# Mutational analysis of a minibinder against a thioesterase-like protein

The target was a fluoroacetyl-CoA-specific thioesterase-like domain-containing protein from Chloroflexota, modelled with the sequence: MDLTEIIQPGLVKEETFPVDEDKTARHVGSGSSRVLATPWLIAFLERISHRLLAERLPAGFSSVGVHIDVRHLAPTPLGSTVRVRTEVIALDGLRVSFVVQAWDETELVGEGTHQRMVIDEARFLRRVEAKQQGTR

The starting design was a 67-residue minibinder: MNFDDFDAFFLVLLLADRAFRSSGSNSVEIVFRFEDDELGEFTFRASATADGDDTRYSIEAEYDDDQ

Predicted structure:
């Protein structure tokens, strides 16, 4: 399969998510404030990039993140909505590069770059299982 | 903590964020290594850096391709 036939630069996806209590800095232990935790912001930027690829990849293939570089520019309070955006900007073999952005209801709150690698899904699941046994 | 779409990036990111927030420092770097029998060694280098209200997080993954 030639990945360039199904994934091209310029593909865009946007999603929204609410800032729930379990996504706050207070909840994850990264601070005392009820604002969106940075790990969750980046997780949603990664997730939308994964979903963009998943919509197009054939059965048995998925992707894993291999690079992210994101600035969290402003706090977003509990109860607000965040819009995330990803755009494919380049391919190199099975590696896909994205620019990622996020806004709350007021301003740009995140921006950066992300890269994913297209993988065989069964092989990835074995890797996750090995980590769960080895990292506890 | 359960994430159905979760991968190693979120774990490393959470560890880097916690270290950064608890350190009192303007920056922190964490190196995390994972070894898989079929895929070899993975190295994640994660950093978190503060500049005023901005926080920058960077994670790089590297496979050890020793064959």

The site included a target strand running through Val66, Ile68, Val70 and His72, a helix bearing Pro39, Trp40 and Ile42, a loop around Ser30, and a C-terminal helix bearing Phe124. All structures and binding effects described here were computed, and none was measured.

Each mutant was made from the best design so far, termed the incumbent, and compared with it. The first incumbent was the starting design, which could not be placed on the target with confidence.

## The binder's first helix and third strand

The F9M variant brought no gain and no loss in predicted binding. It did adopt a defined pose, with Met9 of the binder's first helix lying against target Glu46 and the stretch from Gly65 to Ile68. A flexible methionine may fit well between a helix and a strand, but a clearer pose did not amount to a better design, and Phe9 was retained.

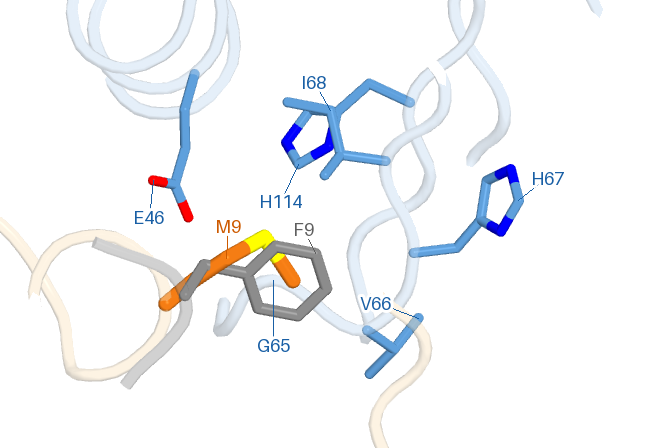
F9M is shown near target Glu46 and Gly65 to Ile68, with the old side chain in gray, the new one in orange and target residues in blue. Dashes in these pictures mark polar contacts in a single prediction; the text follows the consensus of the predictions, so the two can differ.

The predicted effect of A61D on binding was negative. Neither design had a reliable pose, so contacts could not explain the result. Position 61 lay in the binder's third strand, where aspartate, a poor strand former, may have been unfavorable.

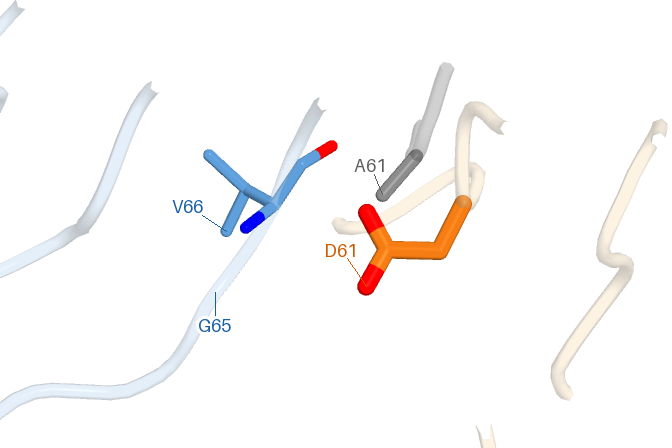
A61D is shown beside target Gly65 and Val66.

With L13W in the first helix and D53Y in a loop, the binder was expected to underperform the incumbent. Both mutations introduced large aromatic side chains, but the placement remained uncertain, and neither could be blamed individually.

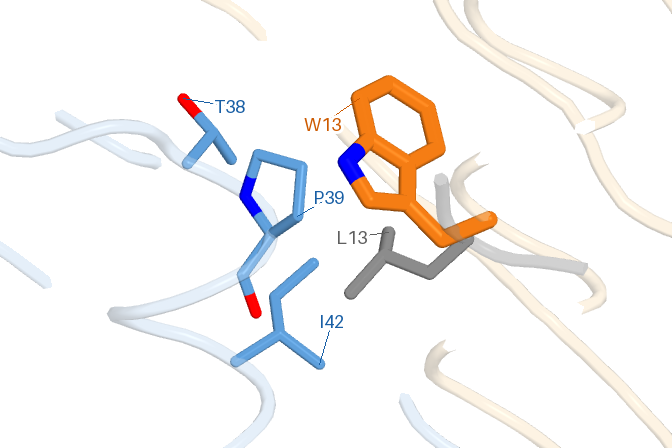
L13W is shown with target Thr38, Pro39 and Ile42.

The D5V/R21H variant's predicted affinity increased, and it became the incumbent. The binder now took up a confident pose, with Val5 grazing target Val64 and His21, at the other end of the first helix, resting against target Ser30. Replacing two charged residues may have made the helix easier to lay against the target, although their contributions were not separated.

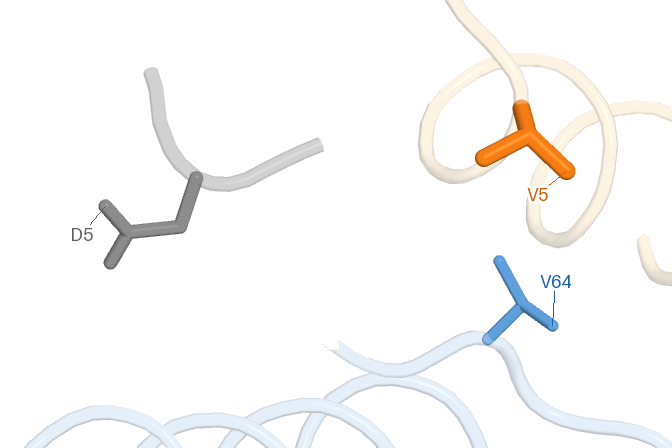
D5V is shown near target Val64, with the two binders superposed.

## The strand pairing and its surroundings

The I59L variant was predicted to bind neither better nor worse, and was set aside. Either residue, in the binder's third strand, made a backbone hydrogen bond with target Ile68, but only isoleucine also packed against it. Elsewhere, binder Phe9 and Glu38 gained packing against target Gly65 and Phe124, respectively, while binder Leu13 lost touch with target Pro39. These shifts may have offset one another.

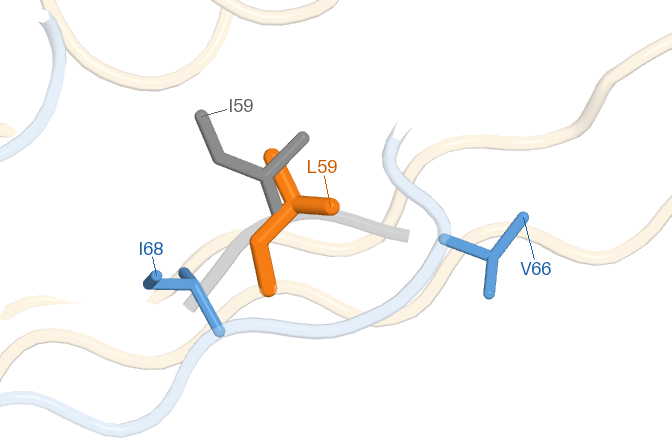
I59L is shown beside target Val66 and Ile68.

Together, H21Y and Y57F had a negative effect on computed binding. Binder Tyr21 kept the contact with target Ser30 and added Gly31. Binder Phe57, like the tyrosine it replaced, lay against target Thr38 and Ile42 and paired with the backbone of Val70. The contacts therefore did not explain the decline, which could have arisen from the larger ring at 21 or the missing hydroxyl at 57.

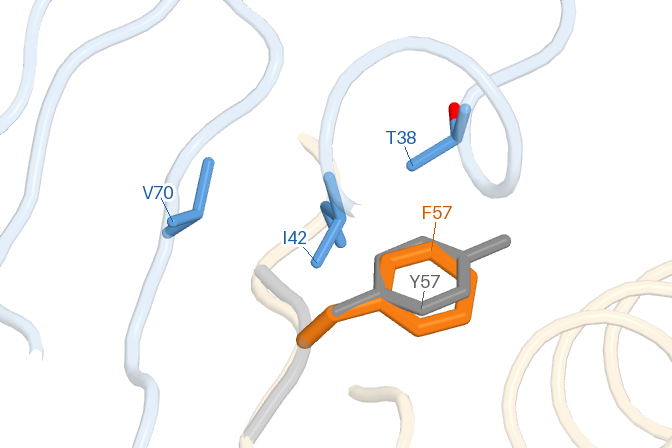
Y57F is shown with target Thr38, Ile42 and Val70.

With E41R included, the binder was expected to track the incumbent closely, and the mutation was not kept. Neither side chain at this second-strand position engaged the target steadily, which probably explains why a charge reversal was tolerated. Elsewhere, binder Ser58 met target Asp69, and binder Tyr63 exchanged packing against target Met117 for a hydrogen bond to the Gly65 backbone.

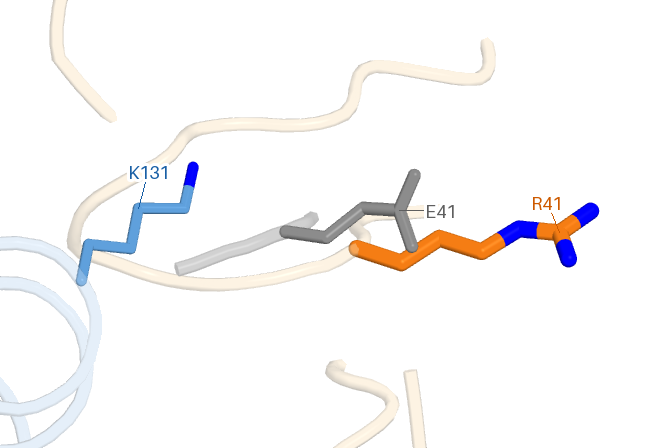
E41R is shown with target Lys131.

The F6L/E38L/I59E variant's predicted affinity decreased sharply, and its placement became uncertain. In the incumbent, binder Phe6 had rested against target Glu46 and His50, binder Glu38 had brushed the target's C-terminal helix, and binder Ile59 had paired with and packed against target Ile68. Placing a carboxylate beside that hydrophobic side chain was a plausible cause, but I59E was never tested alone.

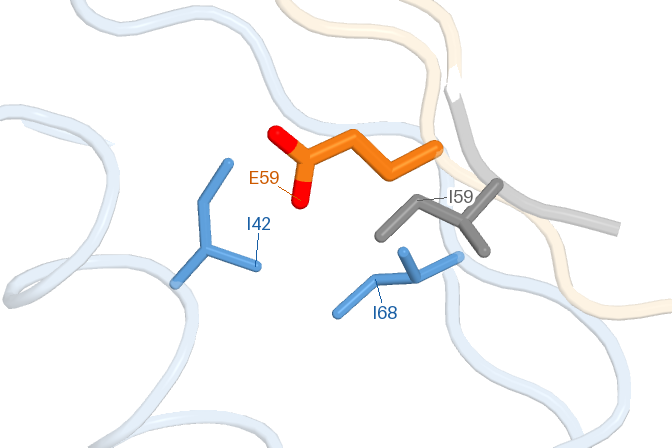
I59E is shown near target Ile42 and Ile68, with the two binders superposed.

The R18A/L39A/D54Y variant was dropped, since it was predicted to bind worse and lacked a reliable pose. Binder Arg18 had hydrogen-bonded to the backbone of target Val28, binder Leu39 had reached from a loop to target Ile119 and Phe124, and binder Asp54 had formed a salt bridge with target Arg71. The mutations removed the groups responsible in separate regions, and any of these losses could have mattered.

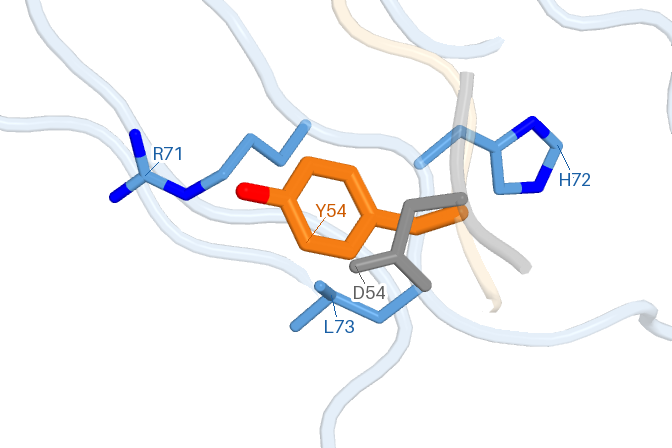
D54Y is shown beside target Arg71, His72 and Leu73.

The combined effect of F6H, F10I and R18I on modelled binding was negative, and the pose was again unresolved. All three altered the face of the first helix that met the target. Besides the contacts of binder Phe6 and Arg18, the incumbent had Phe10 covering target Pro39, Trp40 and Ala43. Changing so much of this face at once may have unseated the helix.

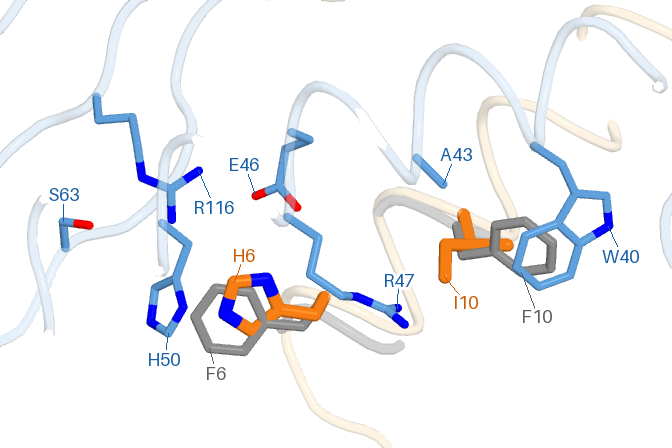
F6H and F10I are shown with target Trp40, Ala43, Glu46 and His50.

With T55S, the binder was expected to outbind the incumbent, and the mutation was carried forward. Serine preserved the backbone hydrogen bond from the third strand to target His72, while binder Tyr63 lost its packing against target Met117. No new contact accounted for the gain, although removing threonine's methyl group may have eased the local fit.

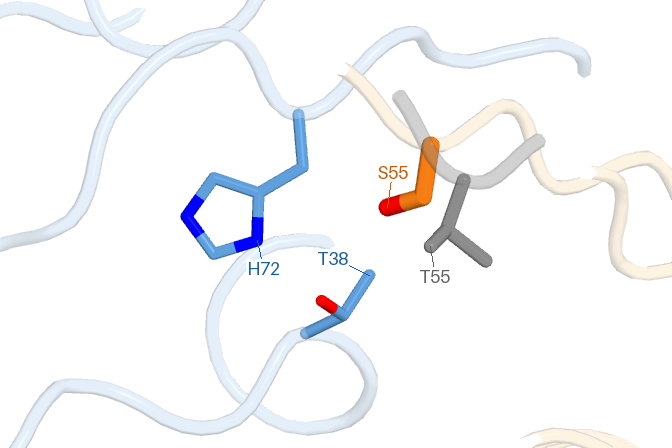
T55S is shown with target Thr38 and His72.

## Contacts with the target's helices

The E38V/D51E variant's computed affinity increased, making it the incumbent. In the binder's loop, Glu38 had only skimmed target Phe124 and Val128, whereas Val38 settled against Phe124. In the second strand, Glu51 retained the salt bridge that aspartate had made with target Arg71. A nonpolar side chain meeting an aromatic one offered a likely explanation, but the longer acid may also have contributed.

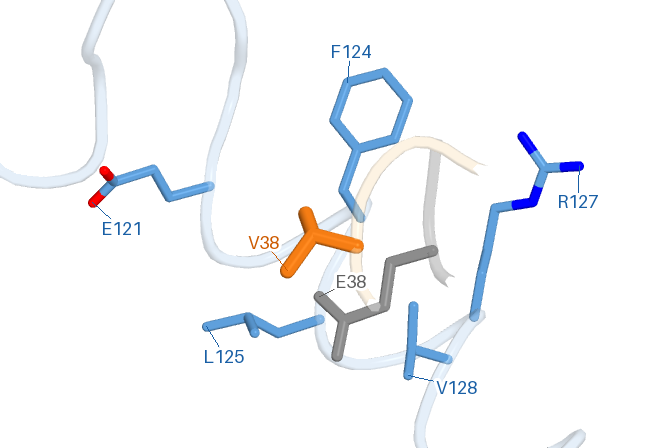
E38V is shown with target Phe124, Leu125 and Val128.

The L14F variant showed neither gain nor loss in predicted binding, and Leu14 stayed in the first helix. Phenylalanine kept leucine's contact with target Pro39 and also reached Trp40, but binder Phe10 lost its own contact with Pro39. The neighboring rings may simply have redistributed the same surface.

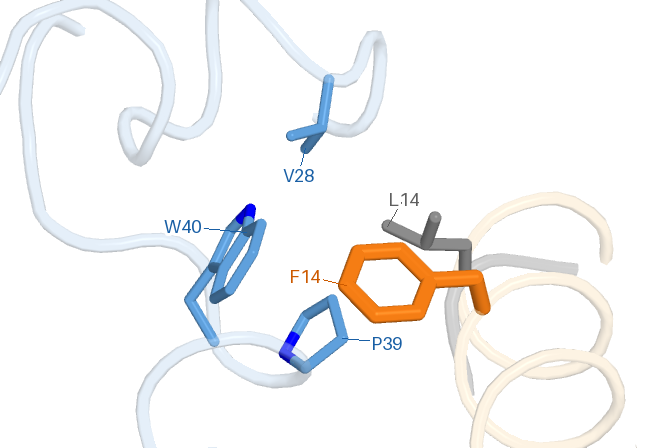
L14F is shown with target Val28, Pro39 and Trp40.

The effect of F9G with L13I on predicted binding was negative. Binder Ile13 still met target Pro39 and Ile42, but glycine abolished the packing of binder Phe9 against target Glu46, Gly65 and Ile68. A hydrogen bond from binder Glu60 to target His67 also disappeared. The lost packing and glycine's low helix propensity made F9G the likelier cause, though it was not isolated.

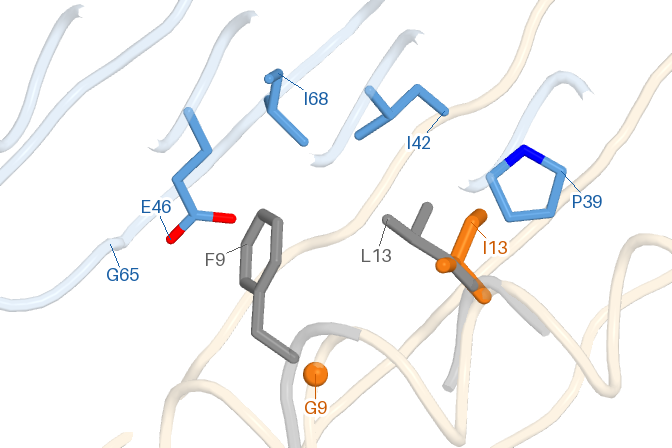
L13I and F9G are shown with target Pro39, Ile42, Glu46, Gly65 and Ile68.

A binder carrying R18M and V38Q was expected to fall short of the incumbent. Methionine could not reproduce arginine's hydrogen bond to the backbone of target Val28, and the polar glutamine made only glancing contact with target Phe124, Leu125 and Val128. Every mutant lacking binder Arg18 had now fared worse, which suggested that the arginine mattered, although each carried other mutations.

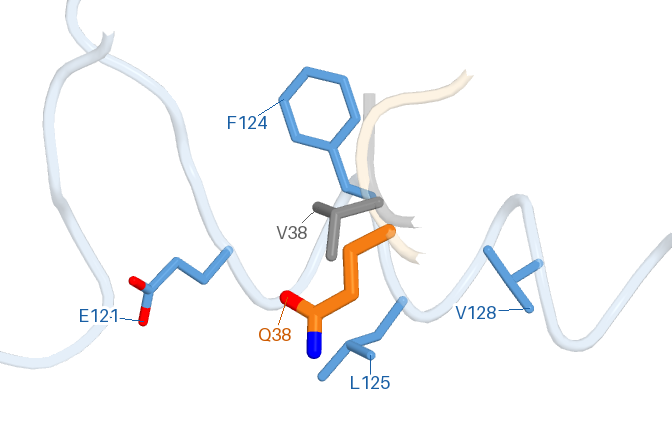
V38Q is shown with target Glu121, Phe124, Leu125 and Val128.

## The binder's tail, strand edge and helical face

The D66L variant's predicted affinity increased, and it replaced the incumbent. Asp66, in the binder's tail, had made no lasting contact, whereas leucine nestled against target Met117, Ile119 and Phe124. Binder Tyr63 also gained packing against target Val64 and a hydrogen bond to the Gly65 backbone, and binder Asp65 formed a salt bridge with target Arg127. A close approach of like charges between binder Arg56 and target Arg71 was relieved. Leucine probably anchored the tail on a hydrophobic patch ill suited to aspartate, helping its neighbors to engage.

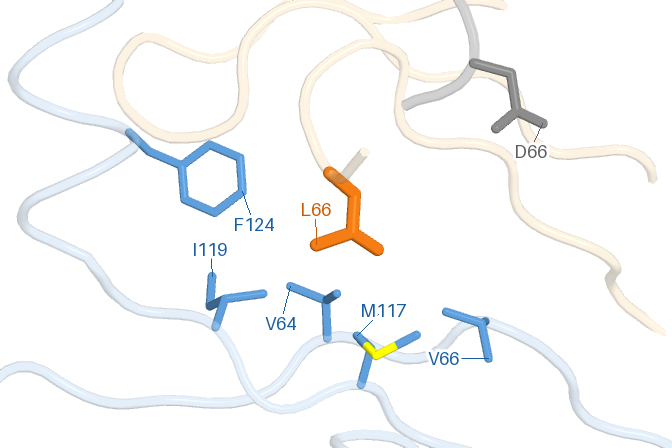
D66L is shown near target Met117, Ile119 and Phe124, with the two binders superposed.

The D54E variant was modelled as binding about equally well and was not adopted. Either acid in the third strand formed a salt bridge with target Arg71 and lay against Leu73, so side-chain length appeared to matter little here.

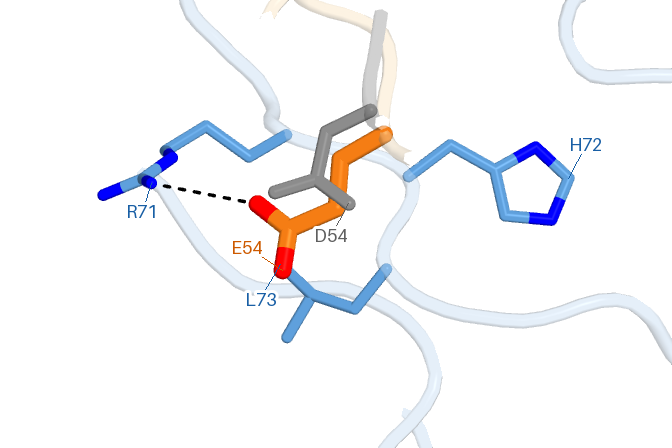
D54E is shown beside target Arg71, His72 and Leu73.

The joint effect of F9M, F10L and L11E on predicted binding was positive, and all three helix mutations were kept. Binder Met9 retained target Glu46 and Ile68 but lost Ile42, and binder Leu10 retained target Pro39 and Trp40 but lost Ala43. Position 11 had no steady target contact before or after, while binder Val38 gained packing against target Val128. Slimmer side chains may have let the helix settle, and glutamate may have suited a position off the interface. F9M alone had been neutral in the starting design, so the gain could have depended on its companions or on the changed background.

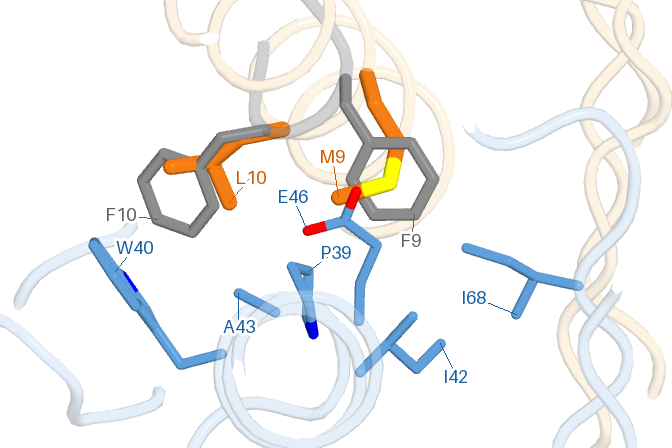
F9M and F10L are shown with target Pro39, Trp40, Ile42, Ala43, Glu46 and Ile68.

## The interface as a whole

This last mutant was the best design overall and was predicted to bind far better than the start. It carried D5V, F9M, F10L, L11E, R21H, E38V, D51E, T55S and D66L, giving the sequence: MNFDVFDAMLEVLLLADRAFHSSGSNSVEIVFRFEDDVLGEFTFRASATAEGDDSRYSIEAEYDDLQ

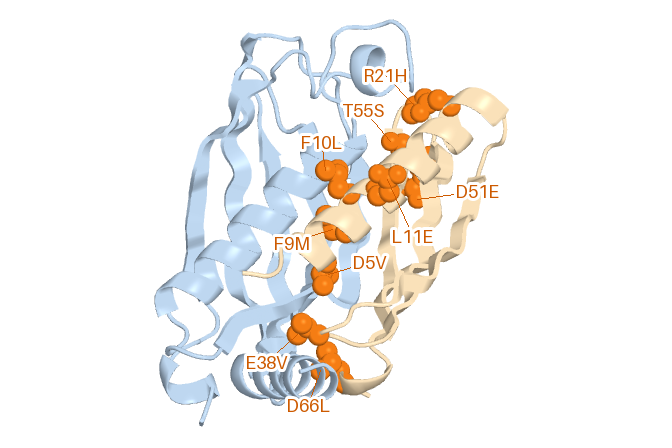
The final complex is shown with the target in pale blue, the binder in pale orange and side chains that differ from the start as orange spheres.

The predictions favored a binder that paired a strand with the target's own, joining the backbones of binder Ser55, Tyr57, Ile59 and Ala61 to target His72, Val70, Ile68 and Val66. Serine was preferred to threonine at 55, and either isoleucine or leucine served at 59. Between these positions, binder Arg56 formed a salt bridge with target Asp69, and binder Glu60 hydrogen-bonded to target His67.

Alongside the strand, the favored helix presented nonpolar side chains at binder positions 6, 9, 10, 13 and 14 to the target surface from Pro39 to Glu46, with no evident reward for extra aromatic bulk. Its polar end used Asp17 and His21 against target Ser30, and Arg18 as a hydrogen-bond donor to the backbone of target Val28. In the binder's loops, aliphatic residues at 38, 39 and 66 covered target Met117, Ile119, Phe124 and Val128, while binder Asp37 and Asp65 paired with target Lys131 and Arg127.

The predictions argued against aspartate at binder positions 61 and 66. With less certainty, because the mutations came in combination, they also argued against a charge at 59, glycine at 9, tryptophan at 13, a polar residue at 38 and the loss of Arg18.